Researcher: The target is a cyclase from Chloroflexota, possibly one domain of it: MNVKVIVSFEVEDWGHFKEKFDSFEPFRTEAGITANAHKQVGTANTVFIIGDAPSIEAFQAFSGSDAQAERMTSAGVKSAPNVVVLES

The starting binder is a nanobody: EVQLVESGGGLVQTGDSLRLSCAASGSNLLFSVAAWFRQAPGKQRELVARVDPLGGTKYADFAKVRFTISRDTAKQTVYLQMSSLRPEDTAVYYCAVRNWSLRYWGQGTQVTVSS

Folding the sequences together gives this model.
């Protein structure tokens, strides 16, 4: 069952995060995930990711992988994410 | 903010069983890697067991037969069931949660196994 995913967190620098996030699109595509990153209006470094995954299990596998953890570290993520997964 | 609170430790005898609990808040175990670590006096903190978001588990060699990690995602609680306890299992046991690269620790709960 396809799901809509909304993830939010703090980063050290929005510009750096955005550049790295965009560069990692091939890894999301391989997992069947599409997503866009947005900076929250009125903040310097609060990021929202809005995306789609083919299932909650696919998102869980991708999001919980060591490779994704390393990528998010390199992108400057500095807080635990808030995660919302919705039926679509 | 992620907070982890361990409970269930104490003084037990060799051969006893004990269940440790870790209440998690500020994180969702459906999307986090949760783990138990332990640290005996004068030793490095070492992995006991971990559980990934899909429920897959991994155990240290010393724990594979005697210990079981589990979780209840509705209660946001992680458990470590320990059986056939031995004096060498004496340690402070720590709950940990990893969200991507960020790891959060509880305060620890003491387990002491007497002969």
């Amino acid at each position: 069952m396809n799901v809509k995913v909304i993830v939010s967190f703090e980063v050290e620098d929005w510009g750096h995060f955005k550049e790295k996030f965009d560069s990692f699109e091939p890894f999301r595509t391989e997992a069947g995930i599409t997503a866009n990153a947005h900076k929250q209006v009125g903040t310097a470094n609060t990021v929202f990711i809005i995306g789609d995954a083919p299932s909650i299990e696919a998102f869980q596998a991708f999001s919980g992988s060591d490779a994704q953890a390393e990528r998010m570290t390199s992108a400057g993520v500095k807080s635990a994410p808030n995660v919302v997964v919705l039926e679509s | 903010e992620v907070q982890l609170v361990e409970s269930g430790g104490g003084l037990v005898q060799t051969g006893d069983s004990l269940r440790l609990s870790c209440a998690a808040s500020g994180s969702n175990l459906l999307f986090s890697v949760a783990a138990w670590f332990r640290q005996a006096p004068g030793k490095q903190r070492e992995l006991v067991a971990r559980v990934d978001p899909l429920g897959g588990t991994k155990y240290a060699d010393f724990a594979k037969v005697r210990f079981t990690i589990s979780r209840d995602t509705a209660k946001q609680t992680v458990y470590l069931q320990m059986s056939s306890l031995r004096p060498e299992d004496t340690a402070v046991y720590y709950c940990a949660v990893r969200n991507w690269s960020l790891r959060y620790w509880g305060q620890g709960t003491q387990v002491t196994v007497s002969s």

Both are numbered sequentially, with no antibody scheme. How does the nanobody sit?

Modeller: Every structure and outcome here is computed, not measured. In CDR1, F31 rests on target I56, F59, Q60, V83 and V85. In CDR2, P53 and L54 lie against the helix carrying target Q60. In CDR3, W100 nestles among target V7, F9, M72, V77 and P81, R98 forms a salt bridge with target D66, and L102 lies along target K78 and S79.

Researcher: Take that as the parent sequence, replaced whenever a mutant beats it. What's the likely effect of G26Y with F31P?

Modeller: Likely a large loss in binding, with no reliable pose. G26 has no steady contact, but F31 covers a largely hydrophobic target patch. Proline removes that ring and constrains the backbone, a plausible cause, though G26Y could contribute.

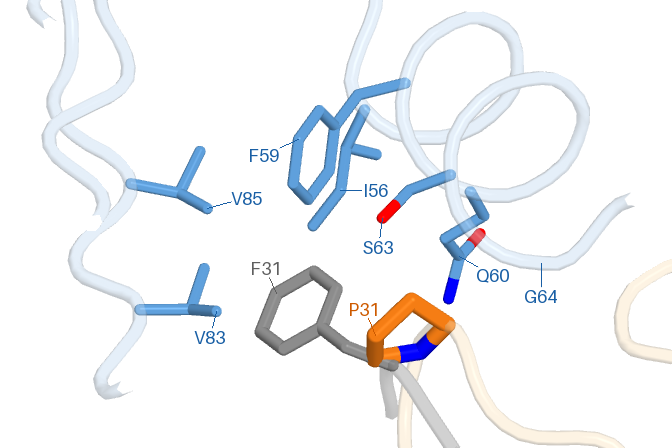
F31P near target I56, F59, Q60, V83 and V85, with the old side chain gray, the new one orange and target residues blue. Throughout, dashed lines are the polar contacts of just the one model drawn; a bond that most other predictions lack is treated as absent in the text.

Researcher: What happens to binding in the L102F mutant?

Modeller: It likely goes up. Leucine touches target K78 and S79, while phenylalanine also reaches V77 and A80. The broader ring seems to cover this loop better, even though binder Y104 loses a hydrogen bond. This becomes the parent sequence.

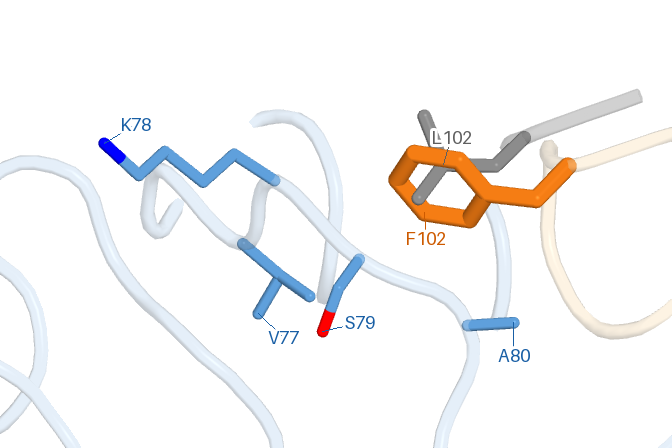
L102F beside target V77, K78, S79 and A80.

Researcher: If L30Q, F31H, P53Q and N99F were made, would binding suffer?

Modeller: Yes, it is predicted to suffer. The smaller, more polar H31 keeps only target F59 and V83, which may outweigh Q53's hydrogen bonds to the target backbone at Q60 and G64. Q30 and F99 keep their predecessors' contacts.

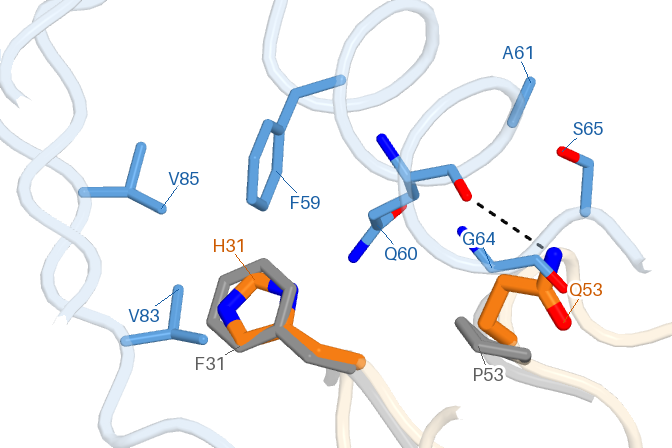
F31H and P53Q near target F59, Q60, G64 and V83.

Researcher: True or false: L54Y, N99G, S101D and F102Y would cost the binder some binding.

Modeller: True, a large loss is predicted. Y102 loses steady contact with target V77 through A80, perhaps because its hydroxyl fits poorly. But Y54 also leaves target E57, G99 only grazes P81, and D101 drops the hydrogen bond to T73, so blame can't be assigned.

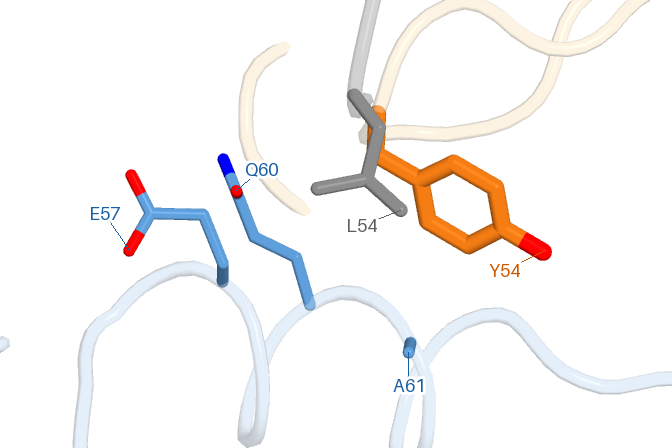
L54Y beside target E57, Q60 and A61.

Researcher: Do N28I, L30R, P53G and W100F make the association less stable?

Modeller: Yes, much less stable in the model. R30 and G53 lose backbone hydrogen bonds to target Q60. F100 trades target F9, A69, M72 and V77 for F59 and V83, and loses the bond to S63. Position 28 stays out of contact. Several anchors seem to loosen together.

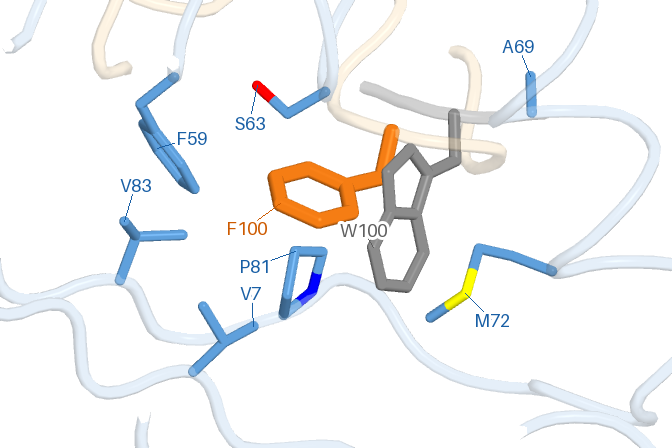
W100F among target V7, F59, S63, M72, P81 and V83.

Researcher: What's the likely effect of W100F with S101A?

Modeller: Likely a loss. Phenylalanine lacks tryptophan's ring NH, and the hydrogen bond to the target's S63 backbone disappears, along with contacts to V7, F9 and V77. A101 touches target A69 but cannot bond to T73.

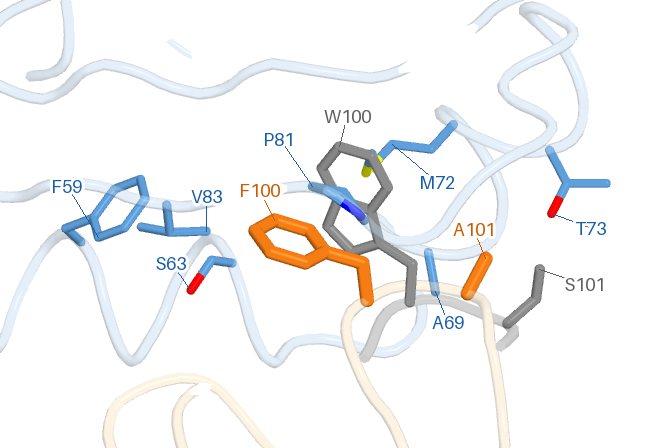
W100F and S101A near target S63, A69, M72, T73 and P81.

Researcher: What happens to binding with W100F alone?

Modeller: It likely goes down, so this edit suffices for a loss in the current parent sequence. F100 touches target S63, M72, P81 and V83 but leaves V7, F9, A69 and V77. The smaller ring probably underfills the pocket.

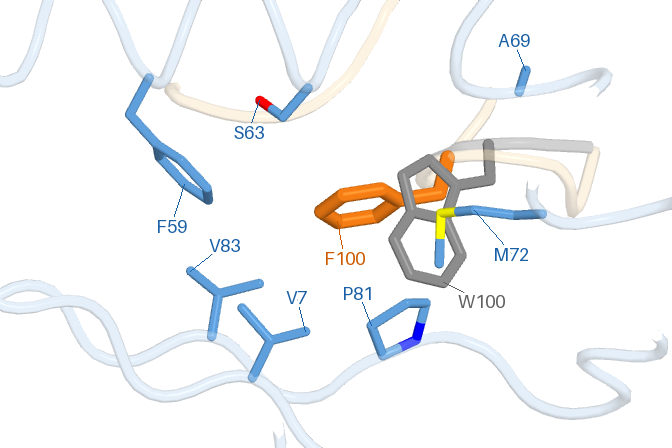
W100F among target V7, S63, A69, M72, P81 and V83.

Researcher: If P53G, L54D, N99L and W100F were made, would binding suffer?

Modeller: Yes, a loss is expected, and the pose shifts. G53 only brushes the helix, while D54 keeps just target A61 and may be repelled by E57. L99 still meets target P81, and F100 again covers less than tryptophan.

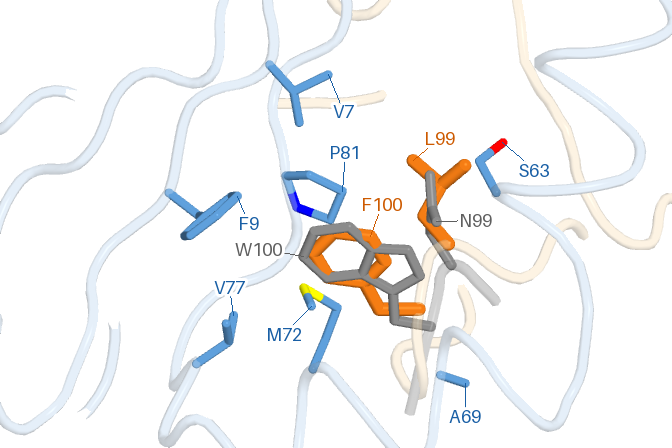
W100F and N99L near target F9, M72, V77 and P81.

Researcher: True or false: L30K, R98K, F102M and Y104H would cost some binding.

Modeller: True, and the predicted cost is large. M102 gives up target V77 and A80, and H104 scarcely reaches A80. K30 keeps the backbone bond to target Q60, and K98, like the arginine in this parent sequence, only grazes D66. Thinner coverage of the target loop is a possible cause.

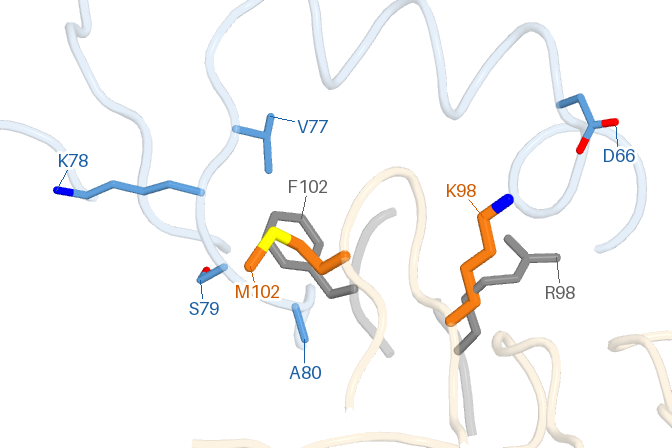
F102M and R98K near target D66 and V77 through A80.

Researcher: Does S101A alone make the association less stable?

Modeller: No, predicted stability is about the same. The hydrogen bond to target T73 goes, and alanine only skims A69 and T73. That bond seems worth little, perhaps because water can replace it. The parent sequence stays.

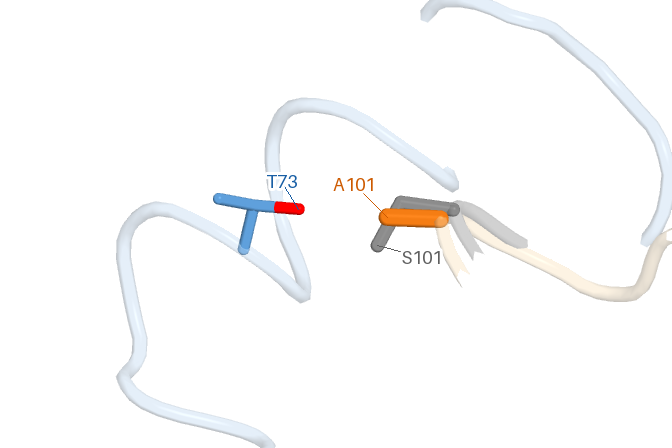
S101A beside target T73.

Researcher: What's the likely effect of L54V?

Modeller: Likely no real change, so it isn't kept. The shorter valine loses target E57 but holds Q60 and A61, suggesting that leucine's extra reach is dispensable.

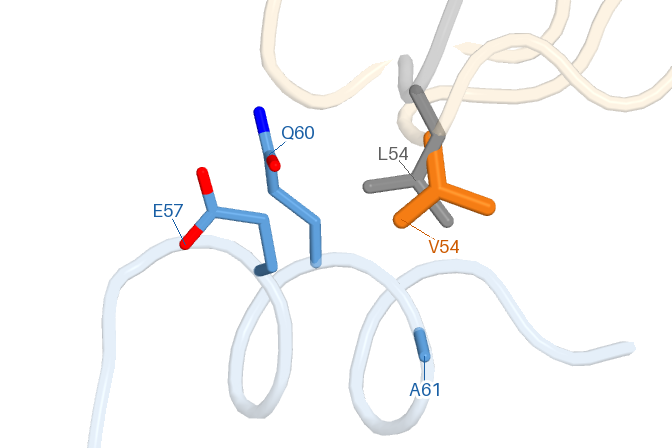
L54V beside target E57, Q60 and A61.

Researcher: What happens to binding in the N99R mutant?

Modeller: It likely stays put. Arginine keeps target P81, bonds to its backbone and adds A80, while binder P53 loses its backbone bond to target Q60. These may cancel out, and the parent sequence stands.

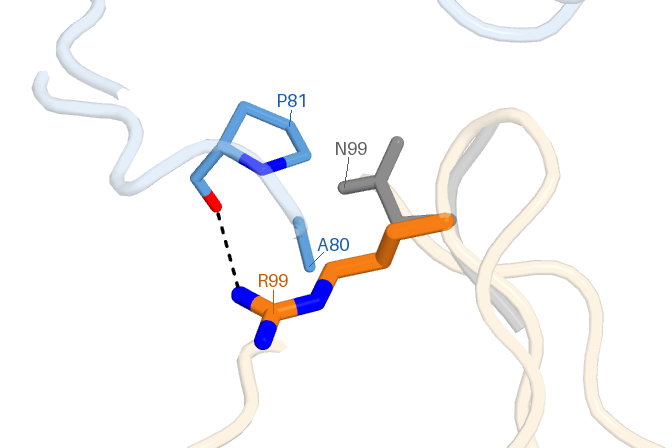
N99R beside target A80 and P81.

Researcher: If P53Q, R98W, S101F and F102W were made, would binding suffer?

Modeller: Yes, severely by prediction, and no dependable pose emerges. Three enlarged side chains around binder W100 might overcrowd CDR3, but there are no contacts to test that against.

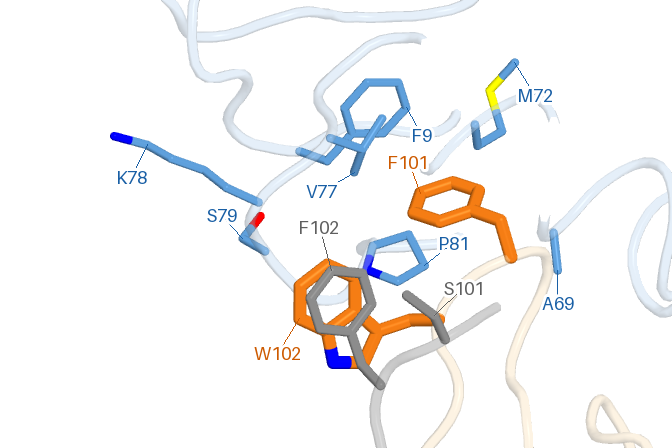
F102W and S101F near target F9, M72, V77, S79 and P81.

Researcher: True or false: L30R, F31W, L54F and W100F would cost some binding.

Modeller: True, the modelled loss is large, again without a trustworthy pose. All three loops change, including the rings at 31 and 100 that cover hydrophobic target surface, so the cause is unresolved.

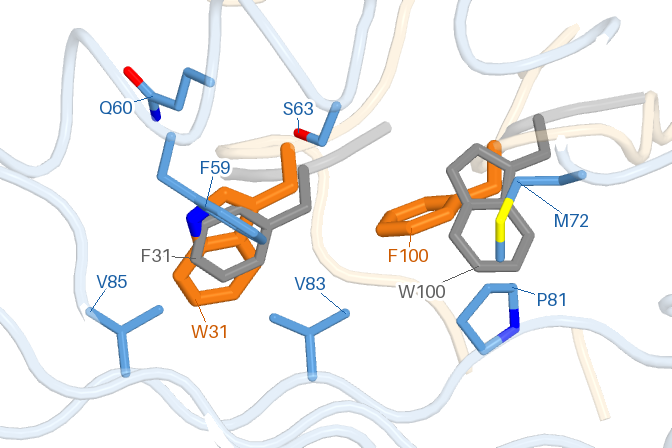
W100F and F31W near target F59, Q60, M72, P81, V83 and V85.

Researcher: Do N28D, L54V, N99Y and W100F make the association less stable?

Modeller: No, it is predicted to become more stable, and this is the new parent sequence. Y99 lies on target A80 and P81, F100 settles against F59, S63, P81 and V83, and binder R98 bonds to the target's G64 backbone. V54 keeps target Q60 and A61, and D28 makes no steady contact. Alone, W100F is unfavorable and L54V neutral, so context matters. Y99 may complement the smaller ring, but the contacts don't settle it.

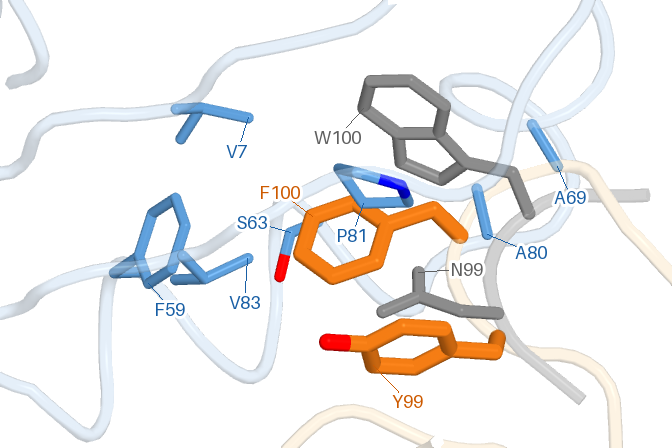
W100F and N99Y near target F59, S63, A80, P81 and V83.

Researcher: What's the likely effect of S101W with R103K?

Modeller: Likely a gain, and both are carried forward. Serine touches only target A69, whereas W101 meets F9, A69, M72, V77 and P81 and bonds to the S79 backbone. It apparently refills the space W100 once held. Binder R50 also gains a salt bridge to target D66. Position 103 has no steady contact either way, so tryptophan is the likelier cause, though it isn't tested alone.

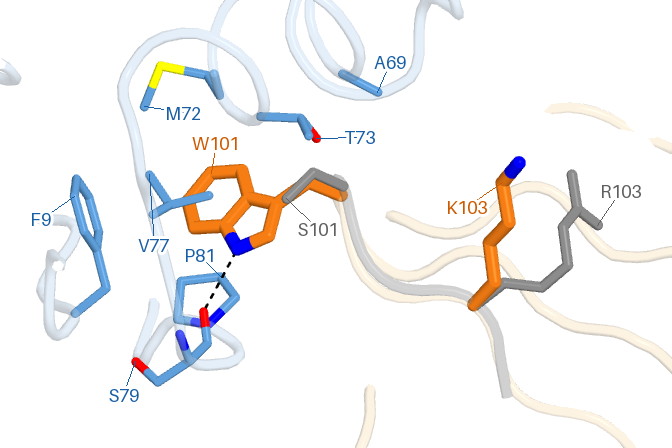
S101W and R103K, with target F9, A69, M72, V77, S79 and P81.

Researcher: What happens to binding with F31Y, P53S, F102L and Y104L?

Modeller: It likely falls sharply, and the pose moves. Y31 loses hold of target F59, Q60, V83 and V85, perhaps because a hydroxyl suits that patch poorly. S53 only grazes target Q60, L102 keeps just A80, L104 has no steady contact, and binder R50's salt bridge breaks.

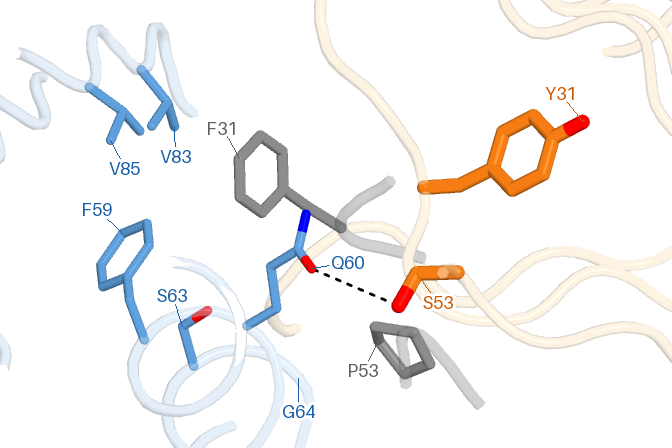
F31Y and P53S near target F59, Q60, G64, V83 and V85.

Researcher: If Y99W and Y104G were made, would binding suffer?

Modeller: No, it is expected to hold steady, so the parent sequence stays. W99 adds target V83 and a bond to the P81 backbone, while binder F31 lets go of V83. Y104 only brushes target A80, so removing its ring probably costs little.

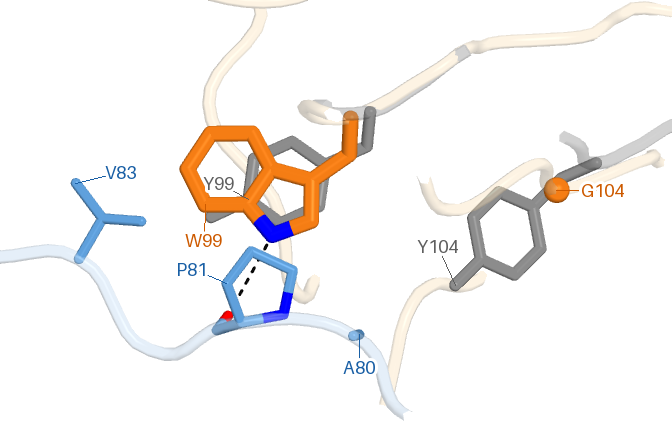
Y99W and Y104G near target A80, P81 and V83.

Researcher: Which design comes out best overall?

Modeller: The one carrying N28D, L54V, N99Y, W100F, S101W, L102F and R103K, with a confidently modelled interface and far better predicted binding than the start: EVQLVESGGGLVQTGDSLRLSCAASGSDLLFSVAAWFRQAPGKQRELVARVDPVGGTKYADFAKVRFTISRDTAKQTVYLQMSSLRPEDTAVYYCAVRYFWFKYWGQGTQVTVSS

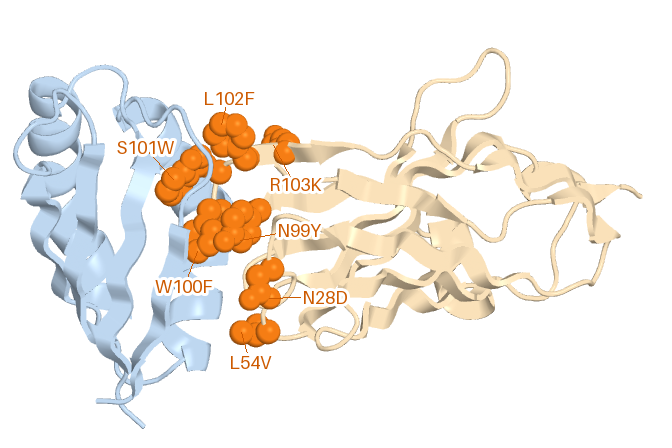
The final complex, target pale blue and binder pale orange, with side chains that differ from the start as orange spheres.

Researcher: What does this target want from a binder?

Modeller: The predictions favor aromatic coverage of its hydrophobic surface. That means phenylalanine at binder 31 over target F59, V83 and V85, phenylalanine at 102 along K78 through A80, and a CDR3 tryptophan against F9, M72, V77 and P81. The best arrangement puts that tryptophan at 101, beside F100 and Y99. Around this core, binder L30, P53 and a modest aliphatic residue at 54 hold the target's Q60 helix, while R50 and R98 pair with target D66. Positions 99 and 104 appear more forgiving.

The predictions disfavor shrinking W100 on its own. Mutants that replace F31 or P53, or move away from F102, also fare worse, although those edits always come with others, so those warnings are less certain.